A nanobody against a Cryptosporangium anti-sigma factor antagonist

The surface this nanobody covers on the anti-sigma factor antagonist from Cryptosporangium takes in the ends of several helices, the loops that follow them and the C-terminal tail. The structures and effects described here are computed at the binding interface, and none is measured.

The target sequence: MNLSVIVSNAGEADNVGVLRLSGELDIATSGTLRQSLDALRDQGRENLVLDLSGVTFCDSTGLGTVATHARWVMQVGGALVVCGLRPDVEAVFAISGLSTVLPTATSLDHAVELAAAGTSPN

The starting nanobody: QVQLVESGGGLVQPGGSLRLSCAASGSIISKYNHGWYRQAPGKQRELVAHIAIDGGTNYADSVKGRFTISRDNAKNTVYLQMNSLKPEDTAVYYCNEKKREPWEGGRGFLFRTLSWGQGTQVTVSS

Predicted structure:
Amino acid sequence: MNLSVIVSNAGEADNVGVLRLSGELDIATSGTLRQSLDALRDQGRENLVLDLSGVTFCDSTGLGTVATHARWVMQVGGALVVCGLRPDVEAVFAISGLSTVLPTATSLDHAVELAAAGTSPN
Amino acid sequence: QVQLVESGGGLVQPGGSLRLSCAASGSIISKYNHGWYRQAPGKQRELVAHIAIDGGTNYADSVKGRFTISRDNAKNTVYLQMNSLKPEDTAVYYCNEKKREPWEGGRGFLFRTLSWGQGTQVTVSS
């Protein structure tokens, strides 16, 4: 099955990038996500929201792609905030332990607020 | 309140070097993370270099091998040594100071920027 990744900037906001995913995130599709994340890393965009509200399935390869980028974000003092987890995907995140390291939010607006804390002055 | 003041920018020829300084007051720099960022006209601000509390450093691919972030705790100052400068490095350079904070709910951590400097212009031109 296919995965769509749409990259945008959050509103008129500061340097928060949003990746909106739709479809299945697995061994066959994780390369598309990785390419988008690598491009943002190369651009120095360390404050990101990963909107998974359109993701209907996620396997261990998909999780690994997210985890690898999360490690980079933590090393550079950035933020990778996940939102829109459907119950089945949320369970996979919980079993994997990612939910203990990555902030999660129920809405895109709240996820953007959390990621913006790393970009906004007082 | 934490205040950060950048200095050391200027006009330099391609291949030249500059050292940027980010002097902090109101905080002890060894207790926080620091980053150098740059923003060229019409572009998003991009991370250039980062130094963590434990001294670990990370760099954008475009500057690896040419730029070095460091700090002098006695002077409470963070530095960016920029060598082999290219016209593409032309930008306003900013430093910031970040604190790692537990995210509500105990599921992760976020970095909160405590302060940004005002920026210093670097221009690389013949």
């Amino acid at each position: 099955m296919n995965l769509s990744v749409i990259v945008s900037n959050a509103g008129e906001a500061d340097n928060v990038g949003v990746l909106r995913l739709s479809g299945e995130l697995d061994i066959a599709t994780s390369g598309t996500l990785r390419q988008s994340l690598d491009a943002l890393r190369d651009q120095g965009r360390e404050n990101l929201v990963l909107d998974l509200s359109g993701v209907t399935f996620c396997d261990s390869t998909g999780l690994g792609t997210v985890a690898t980028h999360a490690r980079w974000v933590m090393q550079v003092g950035g933020a990778l905030v996940v939102c829109g987890l459907r119950p089945d995907v949320e369970a996979v995140f919980a079993i994997s332990g990612l939910s203990t390291v990555l902030p999660t939010a129920t809405s895109l607006d709240h996820a953007v607020e959390l990621a913006a804390a790393g970009t906004s002055p007082n | 309140q934490v205040q950060l003041v950048e200095s050391g920018g200027g006009l330099v020829q391609p291949g030249g070097s500059l050292r940027l300084s980010c002097a902090a007051s109101g905080s002890i720099i060894s207790k926080y993370n620091h980053g150098w960022y740059r923003q060229a006209p019409g572009k998003q601000r991009e991370l250039v270099a980062h130094i963590a509390i434990d001294g670990g450093t990370n760099y954008a691919d475009s500057v690896k091998g040419r730029f070095t972030i460091s700090r002098d705790n006695a002077k409470n100052t963070v530095y960016l040594q920029m060598n082999s400068l290219k016209p593409e490095d032309t930008a306003v350079y900013y430093c910031n100071e970040k604190k790692r904070e537990p995210w509500e709910g105990g599921r992760g951590f976020l970095f909160r920027t405590l302060s940004w400097g005002q920026g210093t212009q670097v221009t690389v031109s013949s």

Residues are numbered sequentially along each chain, without an antibody numbering scheme. The binder's framework meets the target around Gly44 and Glu46, its CDR2 lies against target Val76, and its long CDR3 reaches target Met74, Pro103 and Ala117. Every edit is made in the binder, and each variant is compared with the incumbent, the best design so far.

The first variant combines Lys31→Arg in CDR1 with Arg100→Ile, Leu110→Ile and Phe111→Val in CDR3. Lys31 and Arg100 have no steady contacts, while Leu110 rests on target Pro103 and Leu114, and Phe111 on target Met74 and Gly77. In this binder, the edits are predicted to reduce binding sharply. No reliable pose emerges. Losing the ring at 111 may contribute, but the four edits cannot be separated.

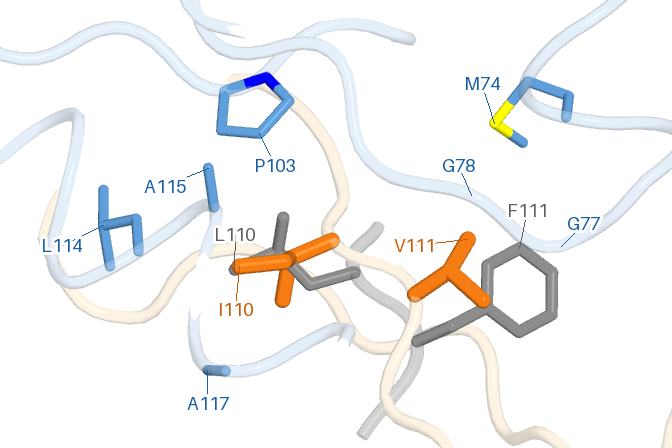
Phe111→Val and Leu110→Ile near target Met74, Gly77, Pro103 and Leu114, with old side chains gray, new ones orange and target residues blue. In every panel, a dashed line is a polar contact in that particular model; the discussion ignores those that don't recur across predictions.

Asn96→Tyr and Phe111→Tyr alter a CDR3 residue that grazes target Gly118 and the ring over target Met74 and Gly77. Applied to the incumbent, the pair disfavors predicted binding. Tyr96 only brushes target Val76. Tyr111 keeps the Gly77 contact and hydrogen-bonds to the backbones of target Met74 and Gly118, while binder Trp116 loses its bond to target Thr119. The new bonds may not repay that loss, and either edit could be responsible.

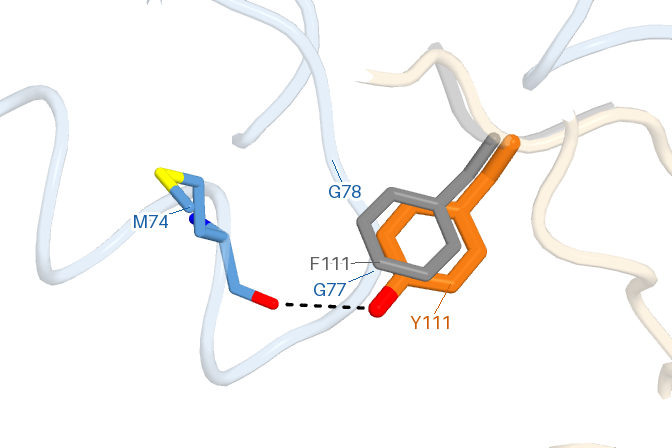
Phe111→Tyr beside target Met74, Gly77 and Gly78.

Phe111→His places a smaller, polar ring at the same Met74 and Gly77 site. As a result of this edit, predicted affinity holds, and the incumbent stays. His111 keeps both contacts and adds hydrogen bonds to the backbones of target Gly78 and Gly118. These probably offset the cost of burying a more polar group.

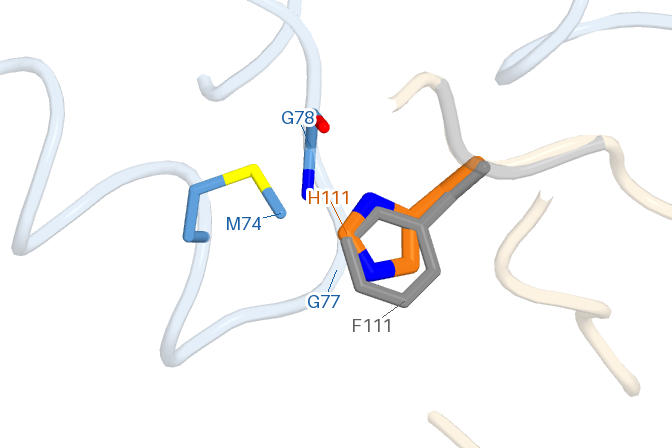
Phe111→His beside target Met74, Gly77 and Gly78.

Leu110→Phe enlarges the side chain lying against target Pro103 and Leu114. In this binder, the edit is expected to reduce binding. Phe110 leaves both partners and settles on target Ala117, which suggests that a rigid ring fits poorly where the leucine sits.

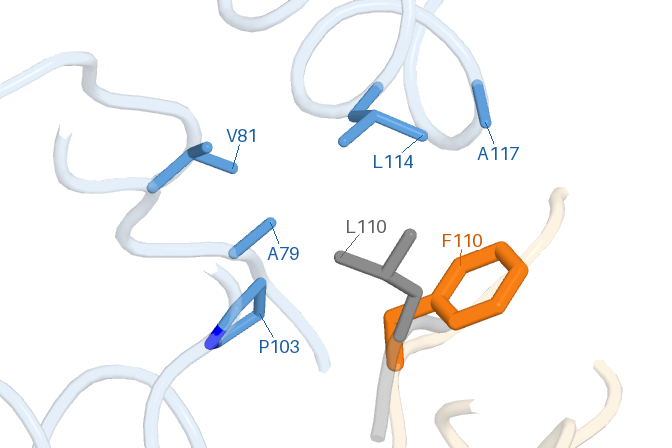
Leu110→Phe among target Ala79, Pro103, Leu114 and Ala117.

Phe111→Arg and Arg112→Phe exchange the ring on target Met74 and Gly77 with a neighbor that skims target Ala117. Applied to the incumbent, the exchange strongly disfavors modelled binding. The complex has no dependable pose. A charged, flexible chain is plausibly a poor substitute for the ring, although the edit at 112 may share the blame.

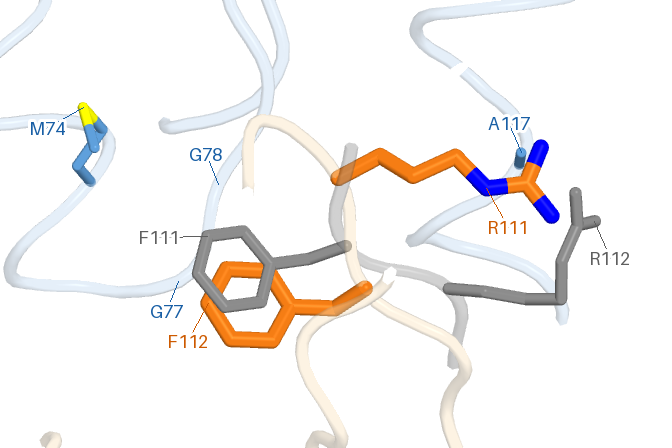
Phe111→Arg and Arg112→Phe near target Met74, Gly77, Gly78 and Ala117.

Arg107→Lys changes a CDR3 residue in faint contact with target Thr100. With this edit, computed affinity holds, and the incumbent is retained. Lys107 forms a backbone-to-backbone hydrogen bond with Thr100 and binder His50 gains contacts, but binder Arg45 loses its bond to target Thr119. The changes appear to cancel.

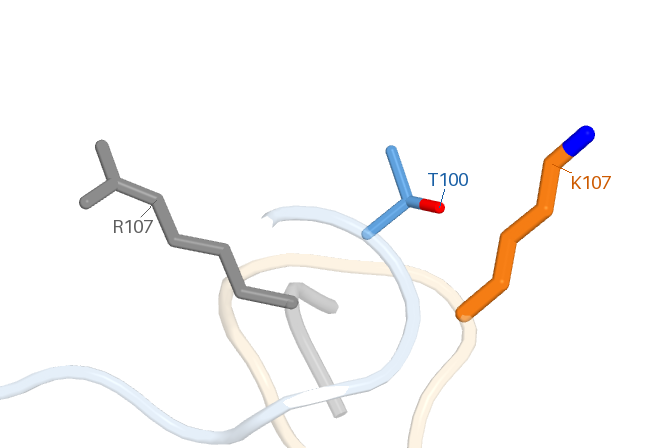
Arg107→Lys near target Thr100, with the old binder laid onto the new pose.

Phe111→Met puts a flexible hydrophobic chain in place of the ring on target Met74 and Gly77. In this binder, the edit is predicted to reduce binding greatly. Met111 reaches Gly77 but loses Met74. Since histidine is tolerated here, a flat shape probably matters more than hydrophobicity: glycine has no side chain, so a ring can lie directly against its backbone.

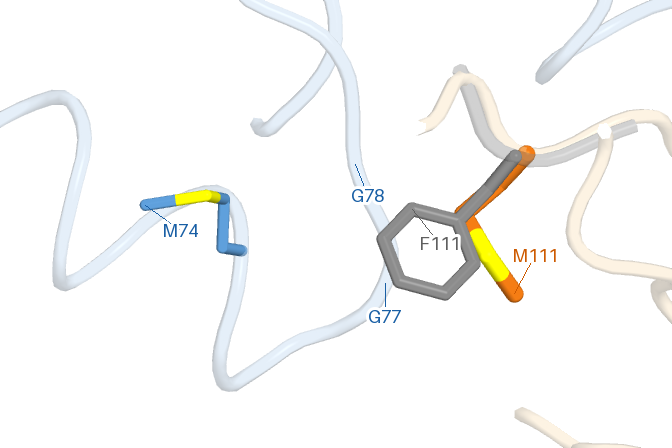
Phe111→Met beside target Met74, Gly77 and Gly78.

Another variant joins Asn33→His in CDR1 with Arg100→Lys, Trp103→Thr and Phe111→His. Asn33 and Arg100 make no lasting contact, Trp103 covers target Pro103, Thr104 and Leu114, and Phe111 covers target Met74 and Gly77. Applied to the incumbent, the set favors predicted binding, and all four edits are carried forward. His33 stays clear of the target, Lys100 reaches Met74, Thr103 retains only Pro103, and His111 adds a bond to the target's Gly78 backbone. Binder Lys98 trades its salt bridge with target Glu46 for a bond to the target's Val76 backbone. Closer engagement around Met74 may explain the gain, but no single edit can be credited, and His111 alone is neutral.

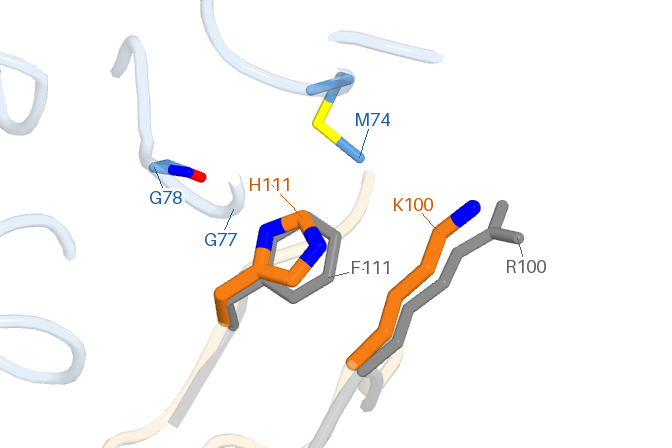
Phe111→His and Arg100→Lys beside target Met74, Gly77 and Gly78.

Phe109→Ile and Leu110→Ala shrink adjacent CDR3 residues, the first grazing target Met74, Val101 and Pro103, the second seated on target Pro103 and Leu114. As a result of these edits, predicted affinity decreases steeply. No trustworthy pose remains, perhaps because too little hydrophobic bulk is left to anchor the loop.

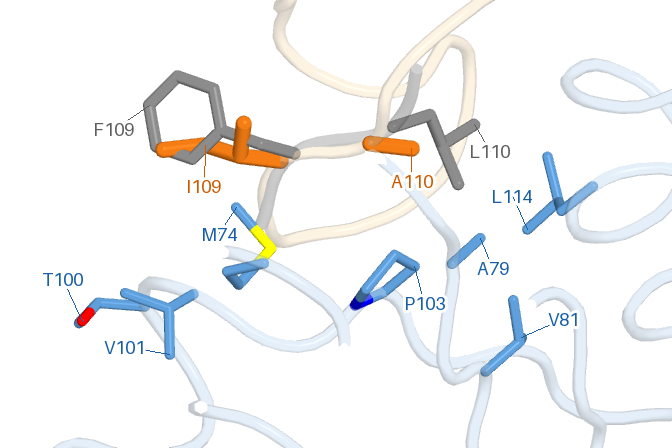
Phe109→Ile and Leu110→Ala near target Met74, Val101, Pro103 and Leu114.

Arg107→Lys is tried on the present incumbent, where the arginine lightly touches target Glu90, Ser99 and Leu102 through Thr104. In this binder, the edit is not expected to alter binding, and it is not kept. Lys107 makes the same slight contacts except for Glu90, so the two cations seem interchangeable here.

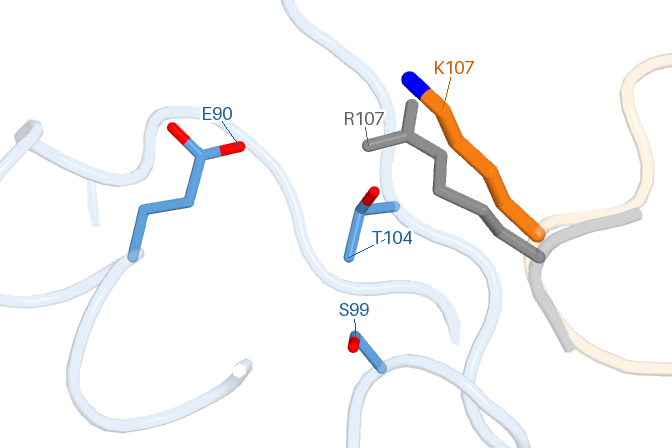
Arg107→Lys near target Glu90, Ser99 and Thr104.

Arg107→Gly, Leu110→Tyr, Arg112→Ser and Leu114→Glu come together in CDR3. Arg107 has only glancing contacts, Leu110 lies on target Pro103 and Leu114, Arg112 leans on target Ala117, and the binder's own Leu114 has no steady partner. Applied to the incumbent, the edits heavily disfavor computed binding. The pose becomes uncertain. A ring at 110 is one suspect, given the phenylalanine result, but the loop also loses two positive charges and gains a negative one.

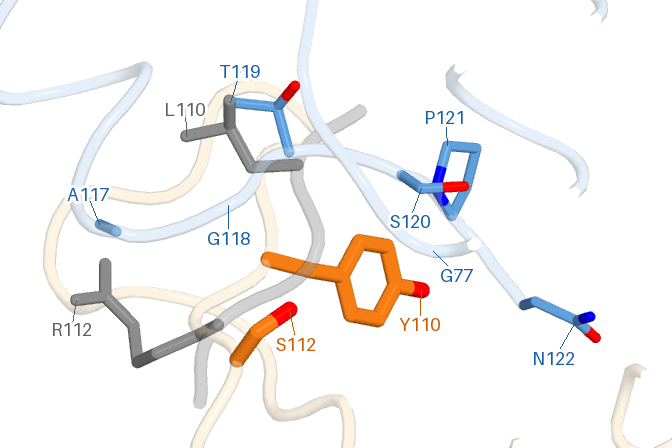
Leu110→Tyr and Arg112→Ser with target Gly77 and Ala117 through Asn122.

His50→Gln and Arg112→Val replace a CDR2 ring, which contacts target Val76 and bonds to the target's Gln75 backbone, and the arginine on target Ala117. As a result, modelled affinity decreases markedly. Gln50 keeps Val76 without the hydrogen bond, Val112 hardly reaches Ala117, and binder Lys98 loses its bond to Val76. Loosening two parts of the interface at once probably accounts for the drop.

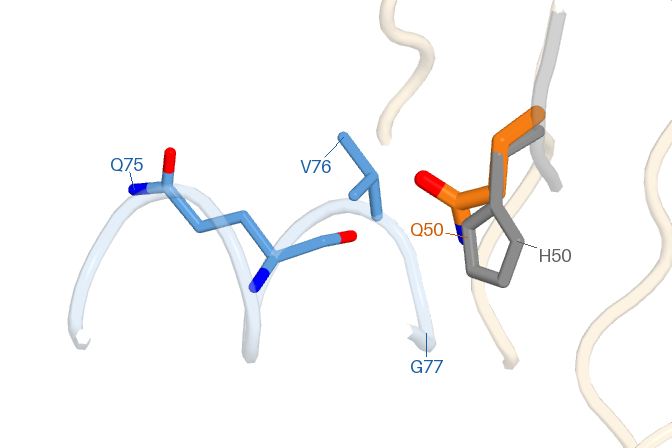
His50→Gln beside target Gln75, Val76 and Gly77.

Arg107→Ser, Leu110→Arg, His111→Phe and Arg112→Asn change the lightly engaged arginine and the three residues spanning target Pro103, Leu114, Met74, Gly77, Gly78 and Ala117. In this binder, they are predicted to reduce binding substantially. Ser107 bonds to the backbones of target Ser99 and Leu102, but Arg110 leaves Pro103, Phe111 lacks the Gly78 bond, and Asn112 scarcely meets Ala117. A charge in the nonpolar site at 110 is a likely cost, though it is not tested alone.

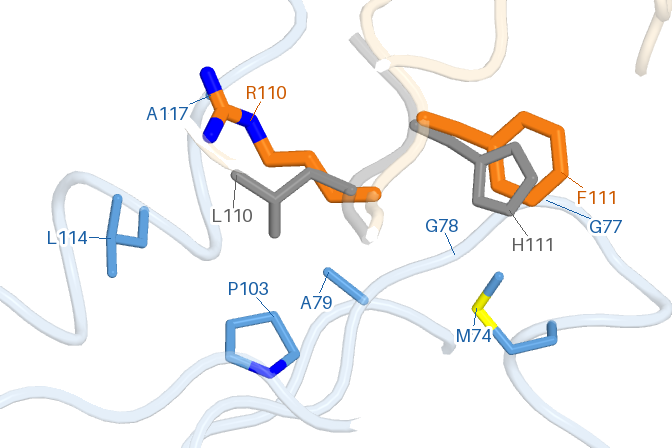
His111→Phe and Leu110→Arg near target Met74, Gly77, Pro103, Leu114 and Ala117.

Arg107→Lys is next paired with Thr113→Val. The arginine's contacts are slight, whereas Thr113 shares a backbone hydrogen bond with target Ala117 and both touches and bonds to target Gly118. Applied to the incumbent, the pair favors predicted binding, and both edits are adopted. Lys107 remains peripheral. Val113 keeps the Ala117 bond and the Gly118 contact, giving up the bond to Gly118. Because Lys107 alone is neutral on the same incumbent, valine is the likelier cause, perhaps because its methyl group is cheaper to bury than a hydroxyl.

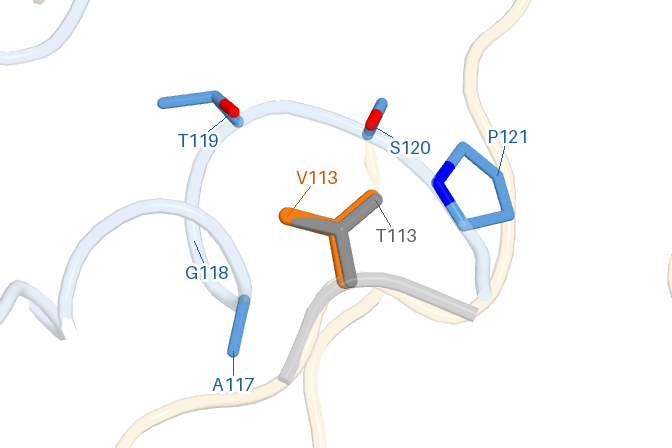
Thr113→Val beside target Ala117, Gly118 and Thr119.

Lys107→Tyr and Phe109→Glu change a residue skimming target Ser99, Leu102 and Pro103 and one whose backbone bonds to target Val101. As a result of these edits, expected affinity decreases. Both new residues make only marginal contacts, and the Val101 bond disappears. A carboxylate may be unwelcome beside target Met74 and Pro103, though the tyrosine could also contribute.

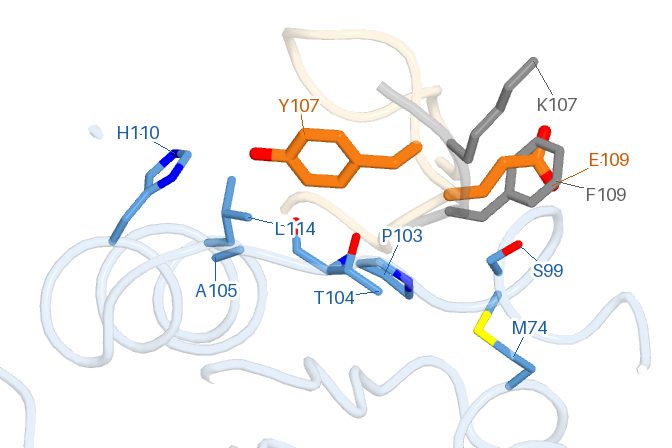
Lys107→Tyr and Phe109→Glu near target Met74, Ser99, Pro103 and Thr104.

Ile28→Asp changes a CDR1 residue with no stable target contact. In this binder, the edit does not alter predicted binding, and the incumbent stands. Asp28 also stays away from the target, which probably explains why so different a side chain is tolerated.

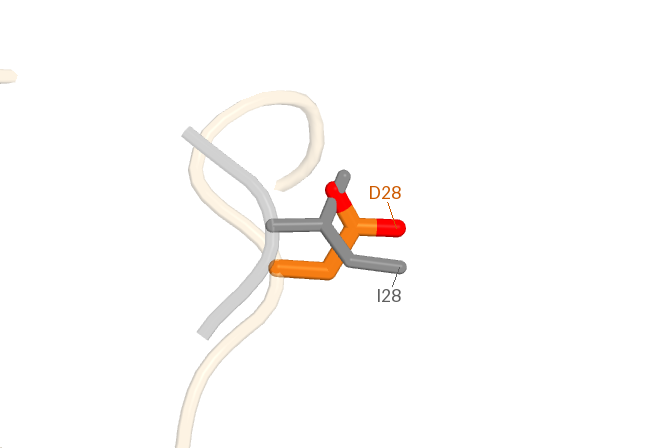
Ile28→Asp, with no target residue close enough to be drawn.

Leu110→Ile moves the branch point of the side chain on target Pro103 and Leu114. Applied to the incumbent, the edit favors modelled binding and is kept. Ile110 holds Pro103 and exchanges Leu114 for target Ala79, on a strand, while binder Phe109 loses its bond to target Val101. Branching nearer the backbone seems to fit this site better. The same edit appears in the first variant, so that loss more likely reflects its companions or the earlier background.

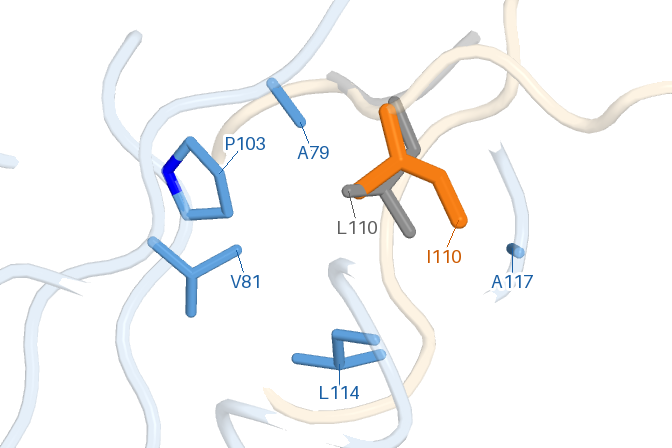
Leu110→Ile among target Ala79, Val81, Pro103, Leu114 and Ala117.

His50→Tyr and Val113→Thr alter the ring that now both contacts and bonds to target Val76, and the valine against target Ala117 and Gly118. As a result of the pair, predicted affinity decreases. Tyr50 spreads over target Gln75 to Gly77 without the hydrogen bond, and Thr113 regains its bond to Gly118. Binder Lys98 recovers the salt bridge with target Glu46 but loses its Val76 bond and its close fit against Gly77. The larger ring may displace the lysine, and restoring threonine may undo the earlier gain.

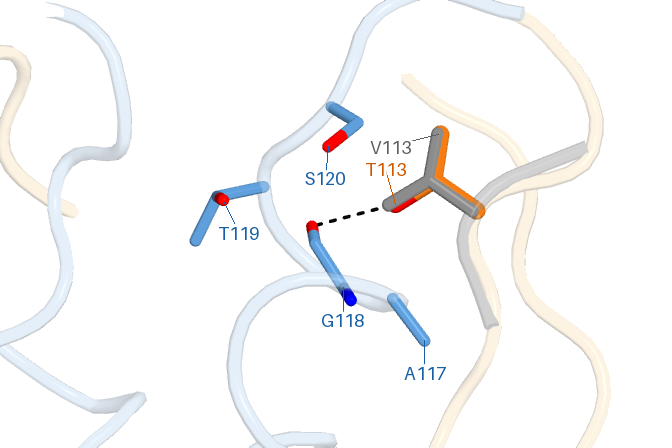
Val113→Thr beside target Ala117, Gly118, Thr119 and Ser120.

The best design overall carries Asn33→His, Arg100→Lys, Trp103→Thr, Arg107→Lys, Leu110→Ile, Phe111→His and Thr113→Val. It is predicted to bind far better than the starting nanobody, with a confidently modelled interface.

Its sequence: QVQLVESGGGLVQPGGSLRLSCAASGSIISKYHHGWYRQAPGKQRELVAHIAIDGGTNYADSVKGRFTISRDNAKNTVYLQMNSLKPEDTAVYYCNEKKKEPTEGGKGFIHRVLSWGQGTQVTVSS

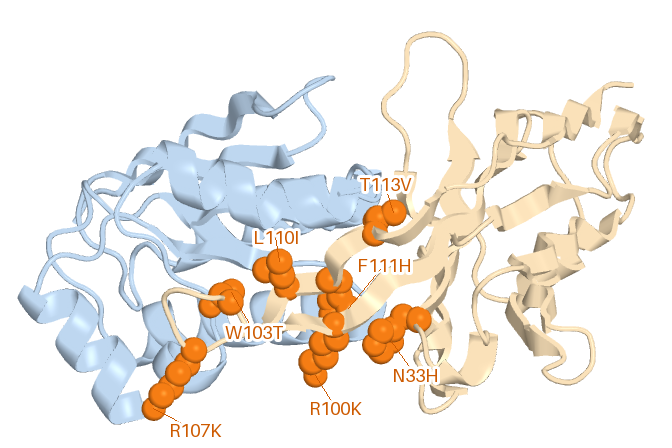
The whole final complex, with the target pale blue, the binder pale orange and side chains that differ from the start as orange spheres.

The predictions favor a binder that fits compact side chains against this target's small nonpolar patches and bonds to its exposed backbone. Binder position 111 is best served by a flat ring, histidine or phenylalanine, over target Met74 and Gly77. Position 110 prefers a branched aliphatic residue, especially isoleucine, against target Ala79 and Pro103. Valine appears to suit position 113 beside target Gly118. Binder His50 and Lys98, bonded to the target backbone at Val76 and Gly77, look worth keeping, as do Phe109 and Arg112, though the evidence comes from combined edits. The framework's Tyr37, Leu47 and Trp116 remain in contact with target Glu46, Gly44 and Thr119 respectively, but are untested.

Position 28 tolerates aspartate, and 107 takes either arginine or lysine. The clearest things to avoid are methionine at 111 and phenylalanine at 110, and charges at 109 through 111 appear only in variants predicted to bind more weakly. An added hydrogen bond or salt bridge does not by itself improve the prediction, and preserving the close fit around target Met74 and Pro103 seems to matter more.